The target is an HNH endonuclease from Bacillaceae.

Target sequence: MKNRYEVIGETTVIFIKRRNGDVFNTFIDTADLEKVKAFPGSWYVNHHKKSGAYYVMANMETEGGKKTLVGLHRFIMNPPDDKVVDHYDRNTLNNKRKNLRIVTAAQNNQNTSLQKNNKTGARGVYWCTHRNKYRAYVKHKGKYHYFGYYLTVEDAAVAAENGRKKLLPYAN

Starting nanobody, numbered sequentially along the chain: QVQLVESGGGLVQAGGSLRLSCAASGFTFRIQLVAWYRQAPGKEREWVAAILIEAGATKYADSVKGRFTISRDNAKNTVYLQMNSLKPEDTAVYYCYVANSRGYWGQGTQVTVSA

Here is the predicted structure of the unmutated complex.
């Protein structure tokens, strides 16, 4: 693996630079870093037009010069051939094992876009697919108030907490 | 119990050949990737070659392209590294790395290339 990365405790950030200068961040468990580093090549993002999501992929050439595509989520989870790997919070750049599940093709094909559950585990934070970022919000008196977009759940959670302090009658 | 058995190391003259083997047993999940690494004294461990087991896709470090060939025998759960046109700079301990859902290292086999 030739990508730059940064170890932050139990989470490792892998930086993916596109030719146009755009930088995407993907997250893995630090316990998986050695396995991911052993892969012969660099990881890139592939845009899935229908969902608008970016998937982390790599190429590997065969003896005949043909390329084999490897998804980072599939490489980490090593599923049976007839199973798919799904992203629980719908952030396809979050490749930590707690966000990955092995499911059938039928389970994967169900329309998950109809409900945006708070699957991030953080109060006032959801994944915004078209921005490829977490969004902070506060629901107060039946209205939604938004406090920006963030690369990490933790940063978005801090923003949501600060937003609650501004809108609550007992701020302090 | 997971076991990796490396073999085929030894002493060889420059220009000679060796074939390393990595035999894997005790895995409950399919093996995805086998890589060879090497470590010379006082140097960091470096990646040499890898194979994706199911697809047969291979890749090599620039320093060994055209001289080394990685191959597999899936019936034996064994990966080979054929090393031809050996140079003194190829002297190192060679390690097999095997990935399924986890990563596993062999104990290493010494390769020594005399001038």
């Amino acid at each position: 693996m030739k990508n730059r990365y940064e170890v932050i405790g139990e989470t490792t950030v892998i930086f993916i630079k596109r030719r146009n200068g755009d930088v995407f961040n993907t997250f893995i468990d630090t316990a998986d870093l050695e396995k991911v580093k052993a892969f012969p090549g660099s990881w890139y993002v592939n845009h899935h037009k229908k969902s608008g999501a970016y998937y982390v992929m790599a190429n590997m050439e065969t003896e005949g010069g043909k390329k084999t595509l490897v998804g980072l989520h599939r490489f980490i989870m090593n599923p049976p051939d007839d199973k798919v790997v799904d992203h629980y919070d719908r952030n396809t750049l979050n490749n930590k094992r707690k966000n990955l599940r092995i499911v059938t093709a039928a389970q994967n094909n169900q329309n998950t876009s109809l409900q945006k559950n708070n699957k991030t585990g953080a109060r006032g934070v959801y994944w915004c697919t078209h921005r490829n970022k977490y969004r902070a919000y506060v629901k107060h008196k039946g209205k939604y108030h938004y406090f920006g977009y963030y690369l990490t759940v933790e940063d978005a959670a801090v923003a949501a907490e600060n937003g609650r302090k501004k809108l609550l009658p007992y701020a302090n | 119990q997971v076991q990796l058995v490396e073999s085929g190391g030894g002493l060889v003259q420059a220009g000679g050949s060796l074939r390393l083997s990595c035999a894997a047993s005790g895995f409950t999940f399919r093996i995805q990737l086998v890589a060879w690494y090497r470590q010379a004294p006082g140097k960091e461990r470096e990646w040499v070659a890898a194979i994706l087991i199911e697809a047969g896709a291979t890749k090599y470090a620039d320093s060994v392209k055209g001289r080394f060939t990685i191959s597999r025998d899936n019936a034996k759960n064994t990966v080979y590294l054929q090393m031809n046109s050996l140079k003194p700079e190829d002297t190192a301990v060679y390690y097999c790395y095997v990935a399924n859902s986890r990563g596993y290292w062999g104990q290493g086999t010494q390769v020594t290339v005399s001038a």

All structures and binding changes here are computed, not measured, and reflect how a prediction model rates each variant's interface.

## Design 1: CDR3 positions 101 and 102

What do S101T and R102Y do to the starting nanobody?

Result: The pair is predicted to boost binding. T101 keeps serine's backbone hydrogen bond to target R97 and adds bonds to target K35 and N78. Position 102 only grazes K35 either way, though losing arginine may ease repulsion near that lysine. Neither mutation is tested alone, and both enter the running best.

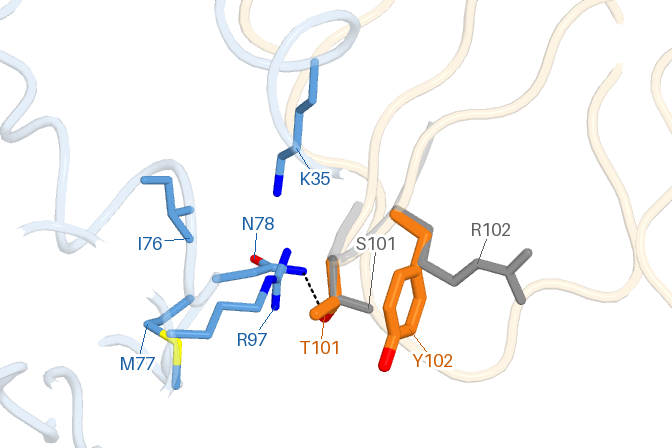
S101T and R102Y near target K35, N78 and R97, with old side chains gray, new ones orange and target residues blue. Dashes in these pictures mark polar contacts in a single prediction; the text goes by what most predictions agree on, which may be fewer bonds.

## Design 2: Positions 33 and 101

How does the nanobody fare with L33H and T101N?

Result: Predicted binding diminishes sharply, and the model cannot place the nanobody reliably. In the running best, L33 in CDR1 rests against target A38, F39 and F75, a nonpolar patch that may suit histidine poorly. T101's hydrogen bonds could also be at stake, so the cause remains open.

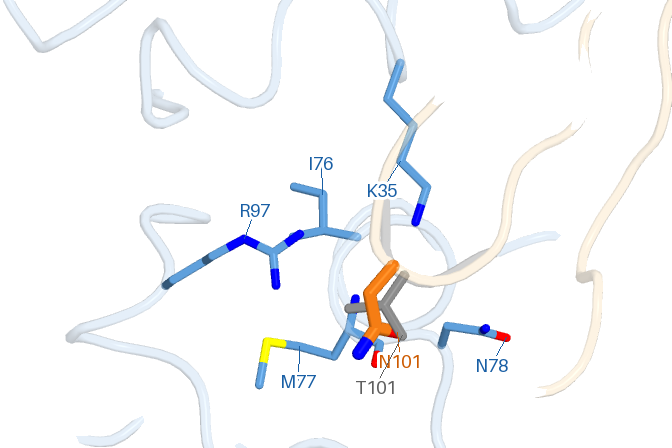
T101N beside target K35, N78 and R97.

## Design 3: CDR2 positions 55 and 57

What happens when two alanines change, through A55S and A57W?

Result: Together they are predicted to boost binding, and both are kept. A55 has no steady contact, whereas S55 forms a backbone-to-backbone hydrogen bond with target E63. A57 touches target M60, while W57 spreads across F39, P40, N59, M60 and E61. The broad indole ring plausibly covers surface that alanine cannot reach.

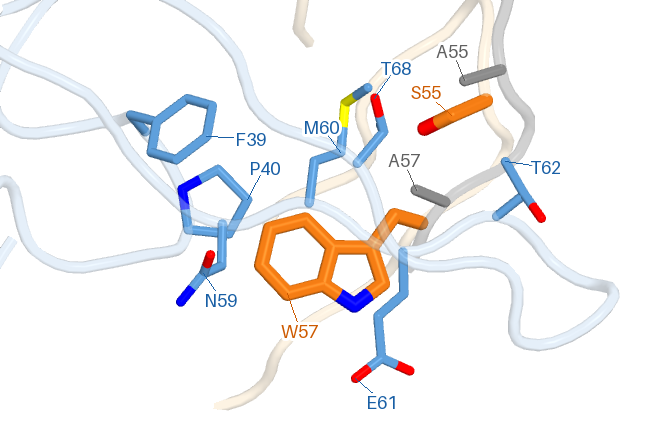
A55S and A57W with target F39, P40 and N59 through T62.

## Design 4: Two CDR3 tyrosines

What follows from Y97V and Y102N?

Result: A steep drop in binding is predicted, with no dependable placement on the target. Binder Y97 normally lies against target E34, K35 and A38 and hydrogen-bonds to the K35 backbone, while Y102 now rests on target R97. Both replacements are smaller, and valine has no hydroxyl, so lost coverage is a likely cause.

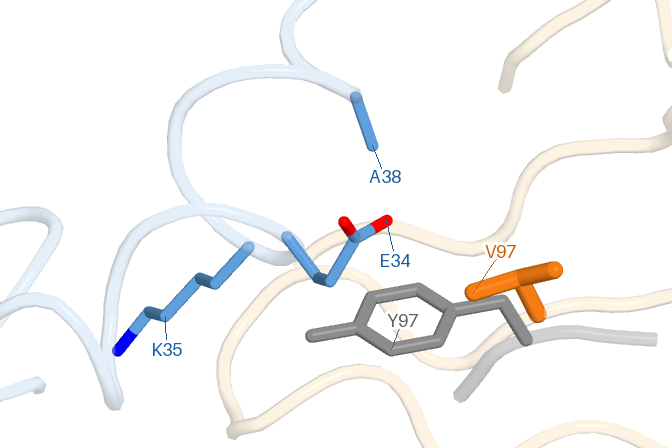
Y97V next to target E34, K35 and A38.

## Design 5: Arginine at 97

What does Y97R do by itself?

Result: It is predicted to diminish binding greatly. The nanobody adopts a different pose, in which its R97 forms a salt bridge with target E6 but sits near the like charge of R4. The tyrosine's contacts with the E34–A38 helix are gone, suggesting that they help hold the original arrangement.

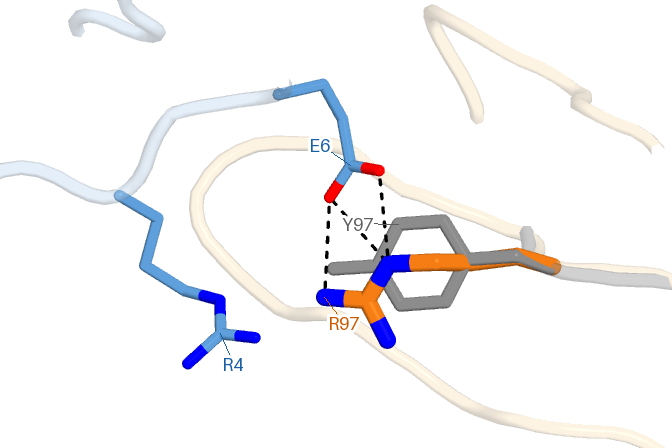
Y97R near target R4 and E6, with the old binder laid onto the new pose.

## Design 6: CDR2 positions 55 and 56

How do the neighboring mutations S55F and G56F play out?

Result: Binding is predicted to diminish substantially, and no trustworthy pose emerges. In the running best, S55 bonds to the backbone of target E63, and G56 just brushes that residue. Two bulky rings may crowd this close approach, or the loop may need glycine's flexibility.

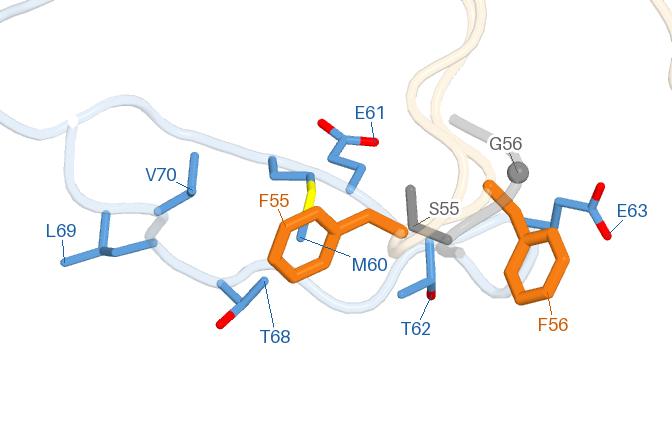
S55F and G56F near target M60 through E63 and T68 through V70, with the variant laid onto the earlier pose.

## Design 7: Lysine at 97

What is the effect of Y97K?

Result: The model again predicts greatly diminished binding. As with arginine, the pose changes, and K97 pairs with target E6 while lying close to R4. A flexible, positive side chain seems a poor substitute for a ring that rests against target K35, itself positive.

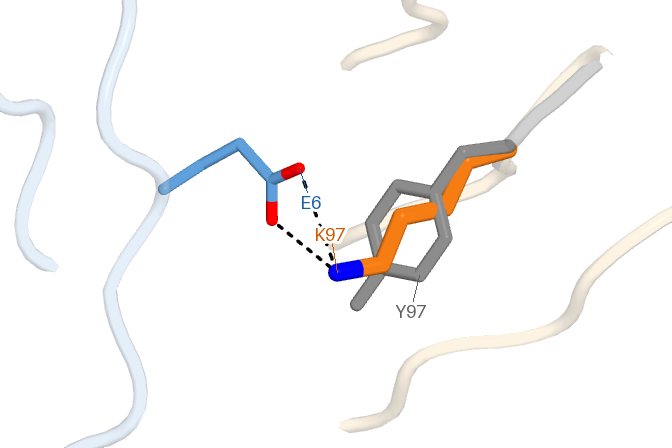
Y97K near target E6, with the old binder laid onto the new pose.

## Design 8: Glutamine at 100

What comes of lengthening a CDR3 amide with N100Q?

Result: This mutation is predicted to boost binding and joins the running best. Both residues hydrogen-bond to target K35 through their backbone, so the contacts do not explain the gain.

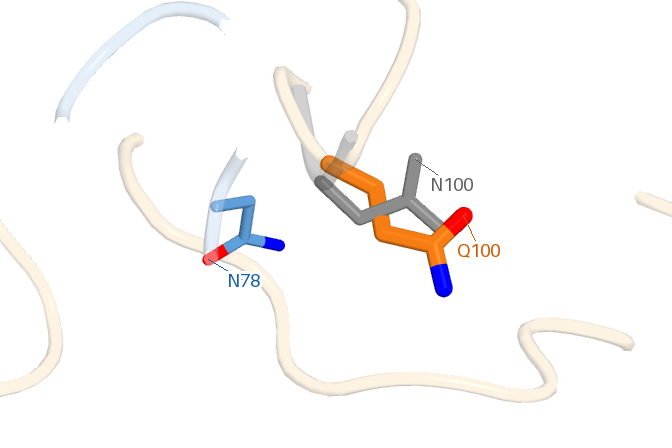
N100Q beside target N78.

## Design 9: Methionine at 33, glutamate at 97

How does the design respond to L33M with Y97E?

Result: Predicted binding diminishes heavily, leaving the pose uncertain. Before the change, L33 touches target A38 and Y97 covers the same helix. Glutamate might in principle pair with target K35, but it lacks a ring and could be repelled by E34. Methionine's share of the loss is unknown.

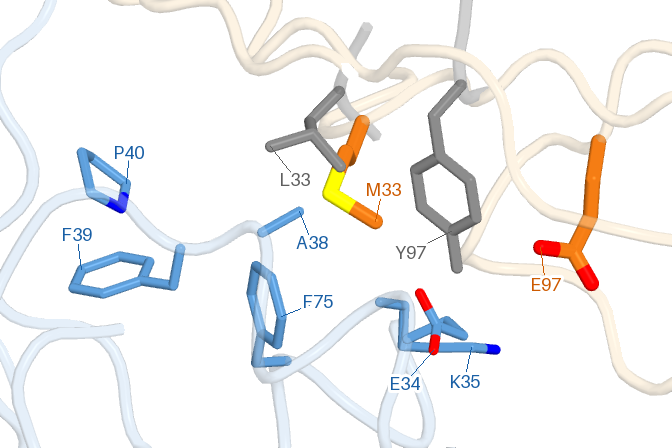
L33M and Y97E among target E34, K35, A38, F39 and F75.

## Design 10: Arginine at 100

What does Q100R change?

Result: It is predicted to diminish binding, though less severely than the earlier setbacks. The backbone hydrogen bond to target K35 survives, so the contacts offer no clear reason. One possibility is that a positive charge near that lysine is less welcome than a neutral amide.

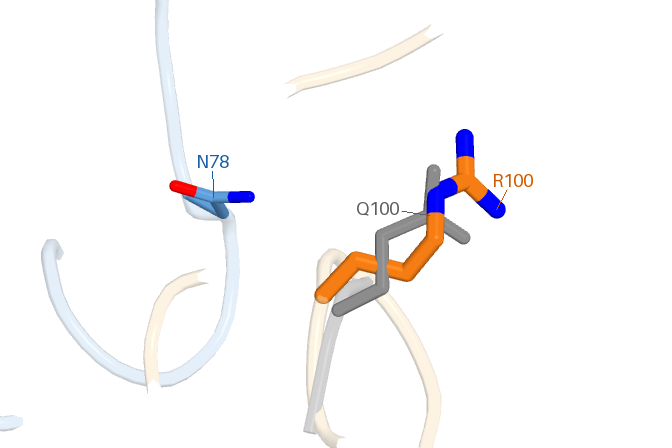
Q100R beside target N78.

## Design 11: Isoleucine at 33, arginine at 97

What happens when L33I accompanies Y97R?

Result: The combination is predicted to diminish binding strongly, and the model finds no convincing pose. The mutated positions otherwise meet target A38 and, for Y97, also E34 and K35. Since Y97R alone already causes a large predicted loss, this says little about isoleucine at 33.

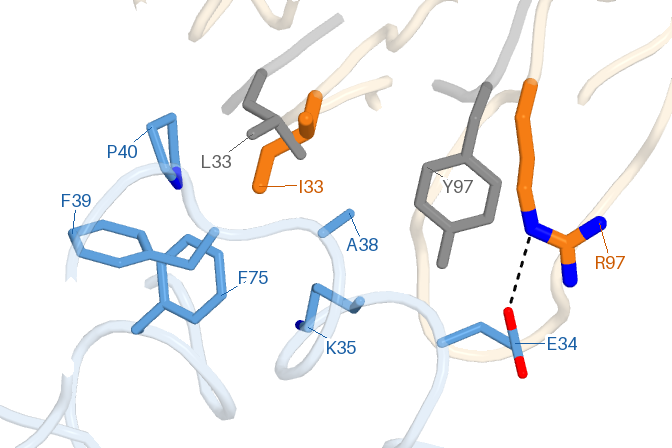
L33I and Y97R among target E34, K35, A38, F39 and F75.

## Design 12: Positions 32 and 57

What do the shorter side chains of Q32N and W57S bring?

Result: They bring a large predicted fall in binding. In CDR1, N32 keeps the hydrogen bond to the backbone of target F75 but loses glutamine's bonds to K35 and N78, presumably for lack of reach. S57 touches target M60 and T62 and bonds to T68, yet gives up P40, N59 and E61. Binder L33 gains contact with F75, evidently without making up the difference.

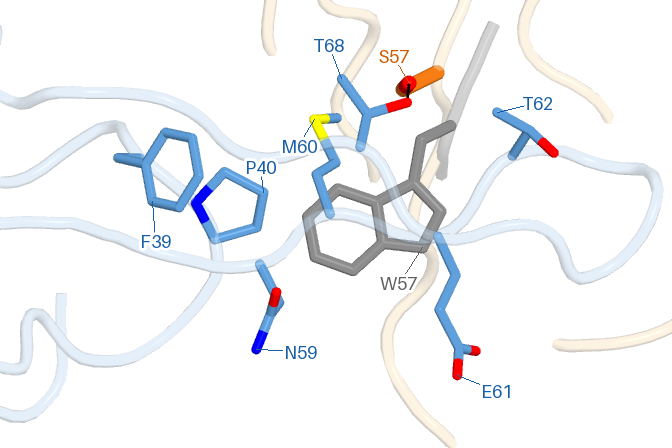
W57S with target P40, N59 through T62, and T68.

## Design 13: CDR1 position 29

How does F29T affect the interface?

Result: A boost in binding is predicted, and T29 is carried forward. F29 leans on target N78 and P80, while threonine only skims N78. Less contact does not explain a gain, though the smaller residue might let CDR1 settle more comfortably.

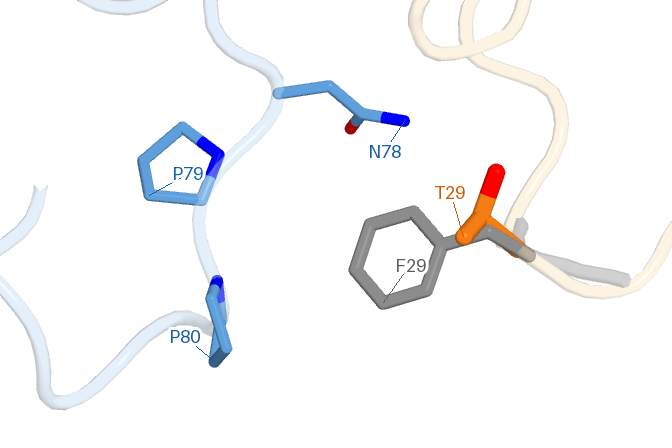
F29T near target N78, P79 and P80.

## Design 14: CDR1 position 30

What does reversing a charge with R30D do?

Result: Binding is predicted to diminish markedly. Despite lying near target R74, R30 forms a salt bridge with D81 and hydrogen-bonds to N78 and the P79 backbone. Short, negative aspartate retains only a glancing touch on N78. CDR2 changes too: binder K59 gains a bond to the target P40 backbone, but L52 loses P40 and S55 loses its bonds to E61 and E63. R30 therefore seems to steady the wider interface.

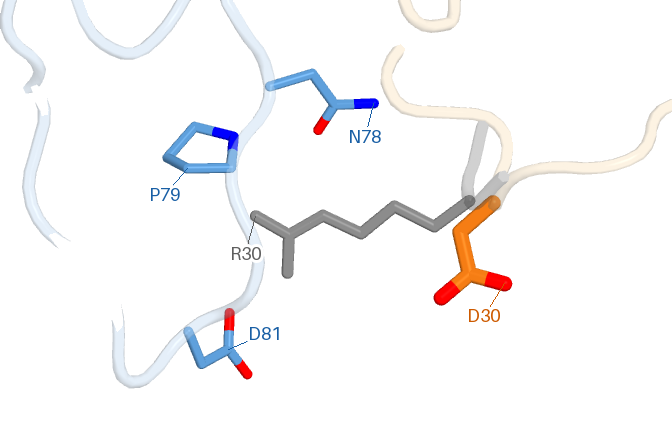
R30D facing target N78, P79 and D81.

## Design 15: Positions 50 and 97

What is the outcome of A50D with Y97W?

Result: Predicted binding diminishes by a wide margin, and the pose changes. Position 50 in CDR2 leaves target P40 for I8, and position 97 leaves the helix for E6 and I8. A charge against nonpolar proline may be costly, or tryptophan may be too large. The pair cannot separate these explanations.

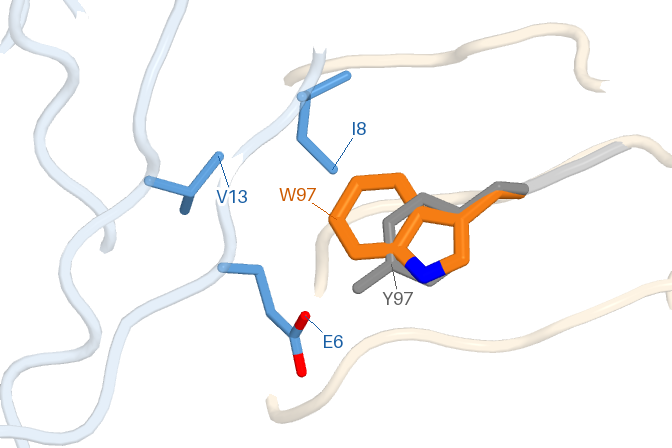
Y97W near target E6, I8 and V13, with the old binder laid onto the new pose.

## Design 16: Leucine at 57

What happens with W57L alone?

Result: The swap is predicted to diminish binding greatly. Tryptophan spans target P40, N59, M60 and E61, whereas leucine scarcely reaches E61. Binder W47 and S55 also lose hydrogen bonds to the backbones of target A38 and E61, respectively. Hydrophobic character alone appears insufficient here, and the ring's breadth probably matters.

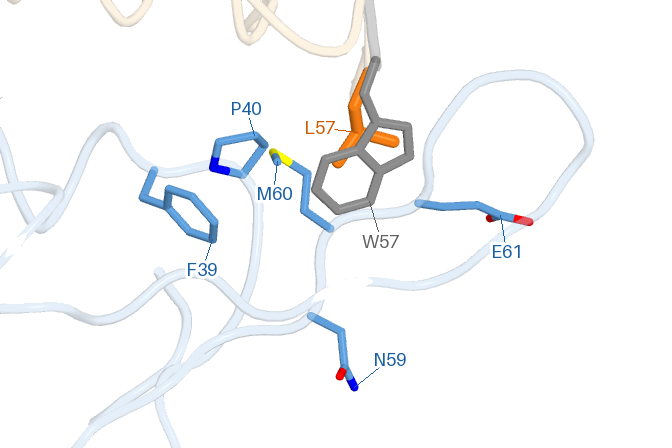
W57L with target F39, P40, N59, M60 and E61.

## Design 17: Asparagine at 97, tryptophan at 102

How do Y97N and Y102W fare together?

Result: Much diminished binding is predicted, without a reliable pose. Asparagine can hydrogen-bond but probably cannot span target E34, K35 and A38 as tyrosine does. Whether tryptophan could take over Y102's contact with target R97 remains unresolved.

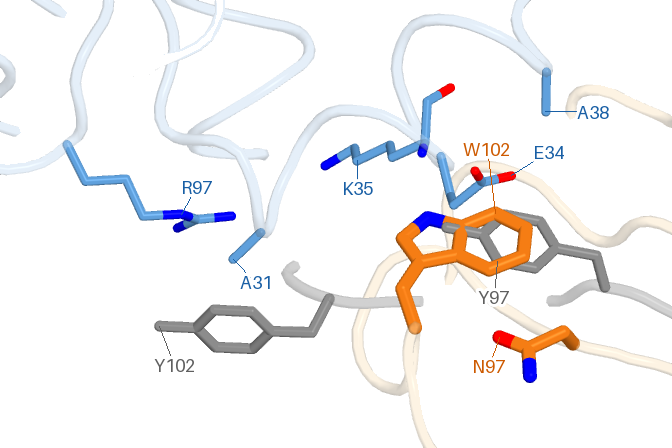
Y97N and Y102W near target E34, K35, A38 and R97.

## What this target favors

The best overall is design 13, which carries F29T, A55S, A57W, N100Q, S101T and R102Y. It has a confidently modelled interface and is predicted to bind far better than the starting nanobody.

Final sequence: QVQLVESGGGLVQAGGSLRLSCAASGFTTRIQLVAWYRQAPGKEREWVAAILIESGWTKYADSVKGRFTISRDNAKNTVYLQMNSLKPEDTAVYYCYVAQTYGYWGQGTQVTVSA

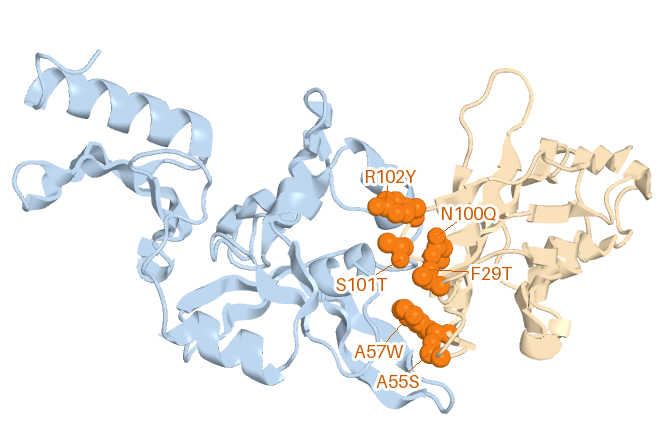
The final complex, with the target pale blue, the binder pale orange and side chains that differ from the start as orange spheres.

The predictions favor tyrosine at binder position 97 against the target's E34–A38 helix, tryptophan at 57 across P40 and N59–E61, and arginine at 30 reaching N78, P79 and D81. Single mutations support each of these. They also favor threonine over phenylalanine at 29 and neutral glutamine at 100, for less clear reasons.

Other preferences rest on contacts and paired mutations. On the binder, Q32 and T101 supply hydrogen bonds around target K35, F75 and R97, and Y102 lies against that arginine. Nonpolar L33, A50 and L52 cover the patch formed by target A38, F39, P40 and F75, while small S55 and G56 allow a close approach to E63.

The predictions argue against positive charge at binder positions 97 and 100, aspartate at 30, and smaller replacements for W57. Bulky rings at 55 and 56 and polar residues at 33 or 50 also look risky, although these were tested only in pairs.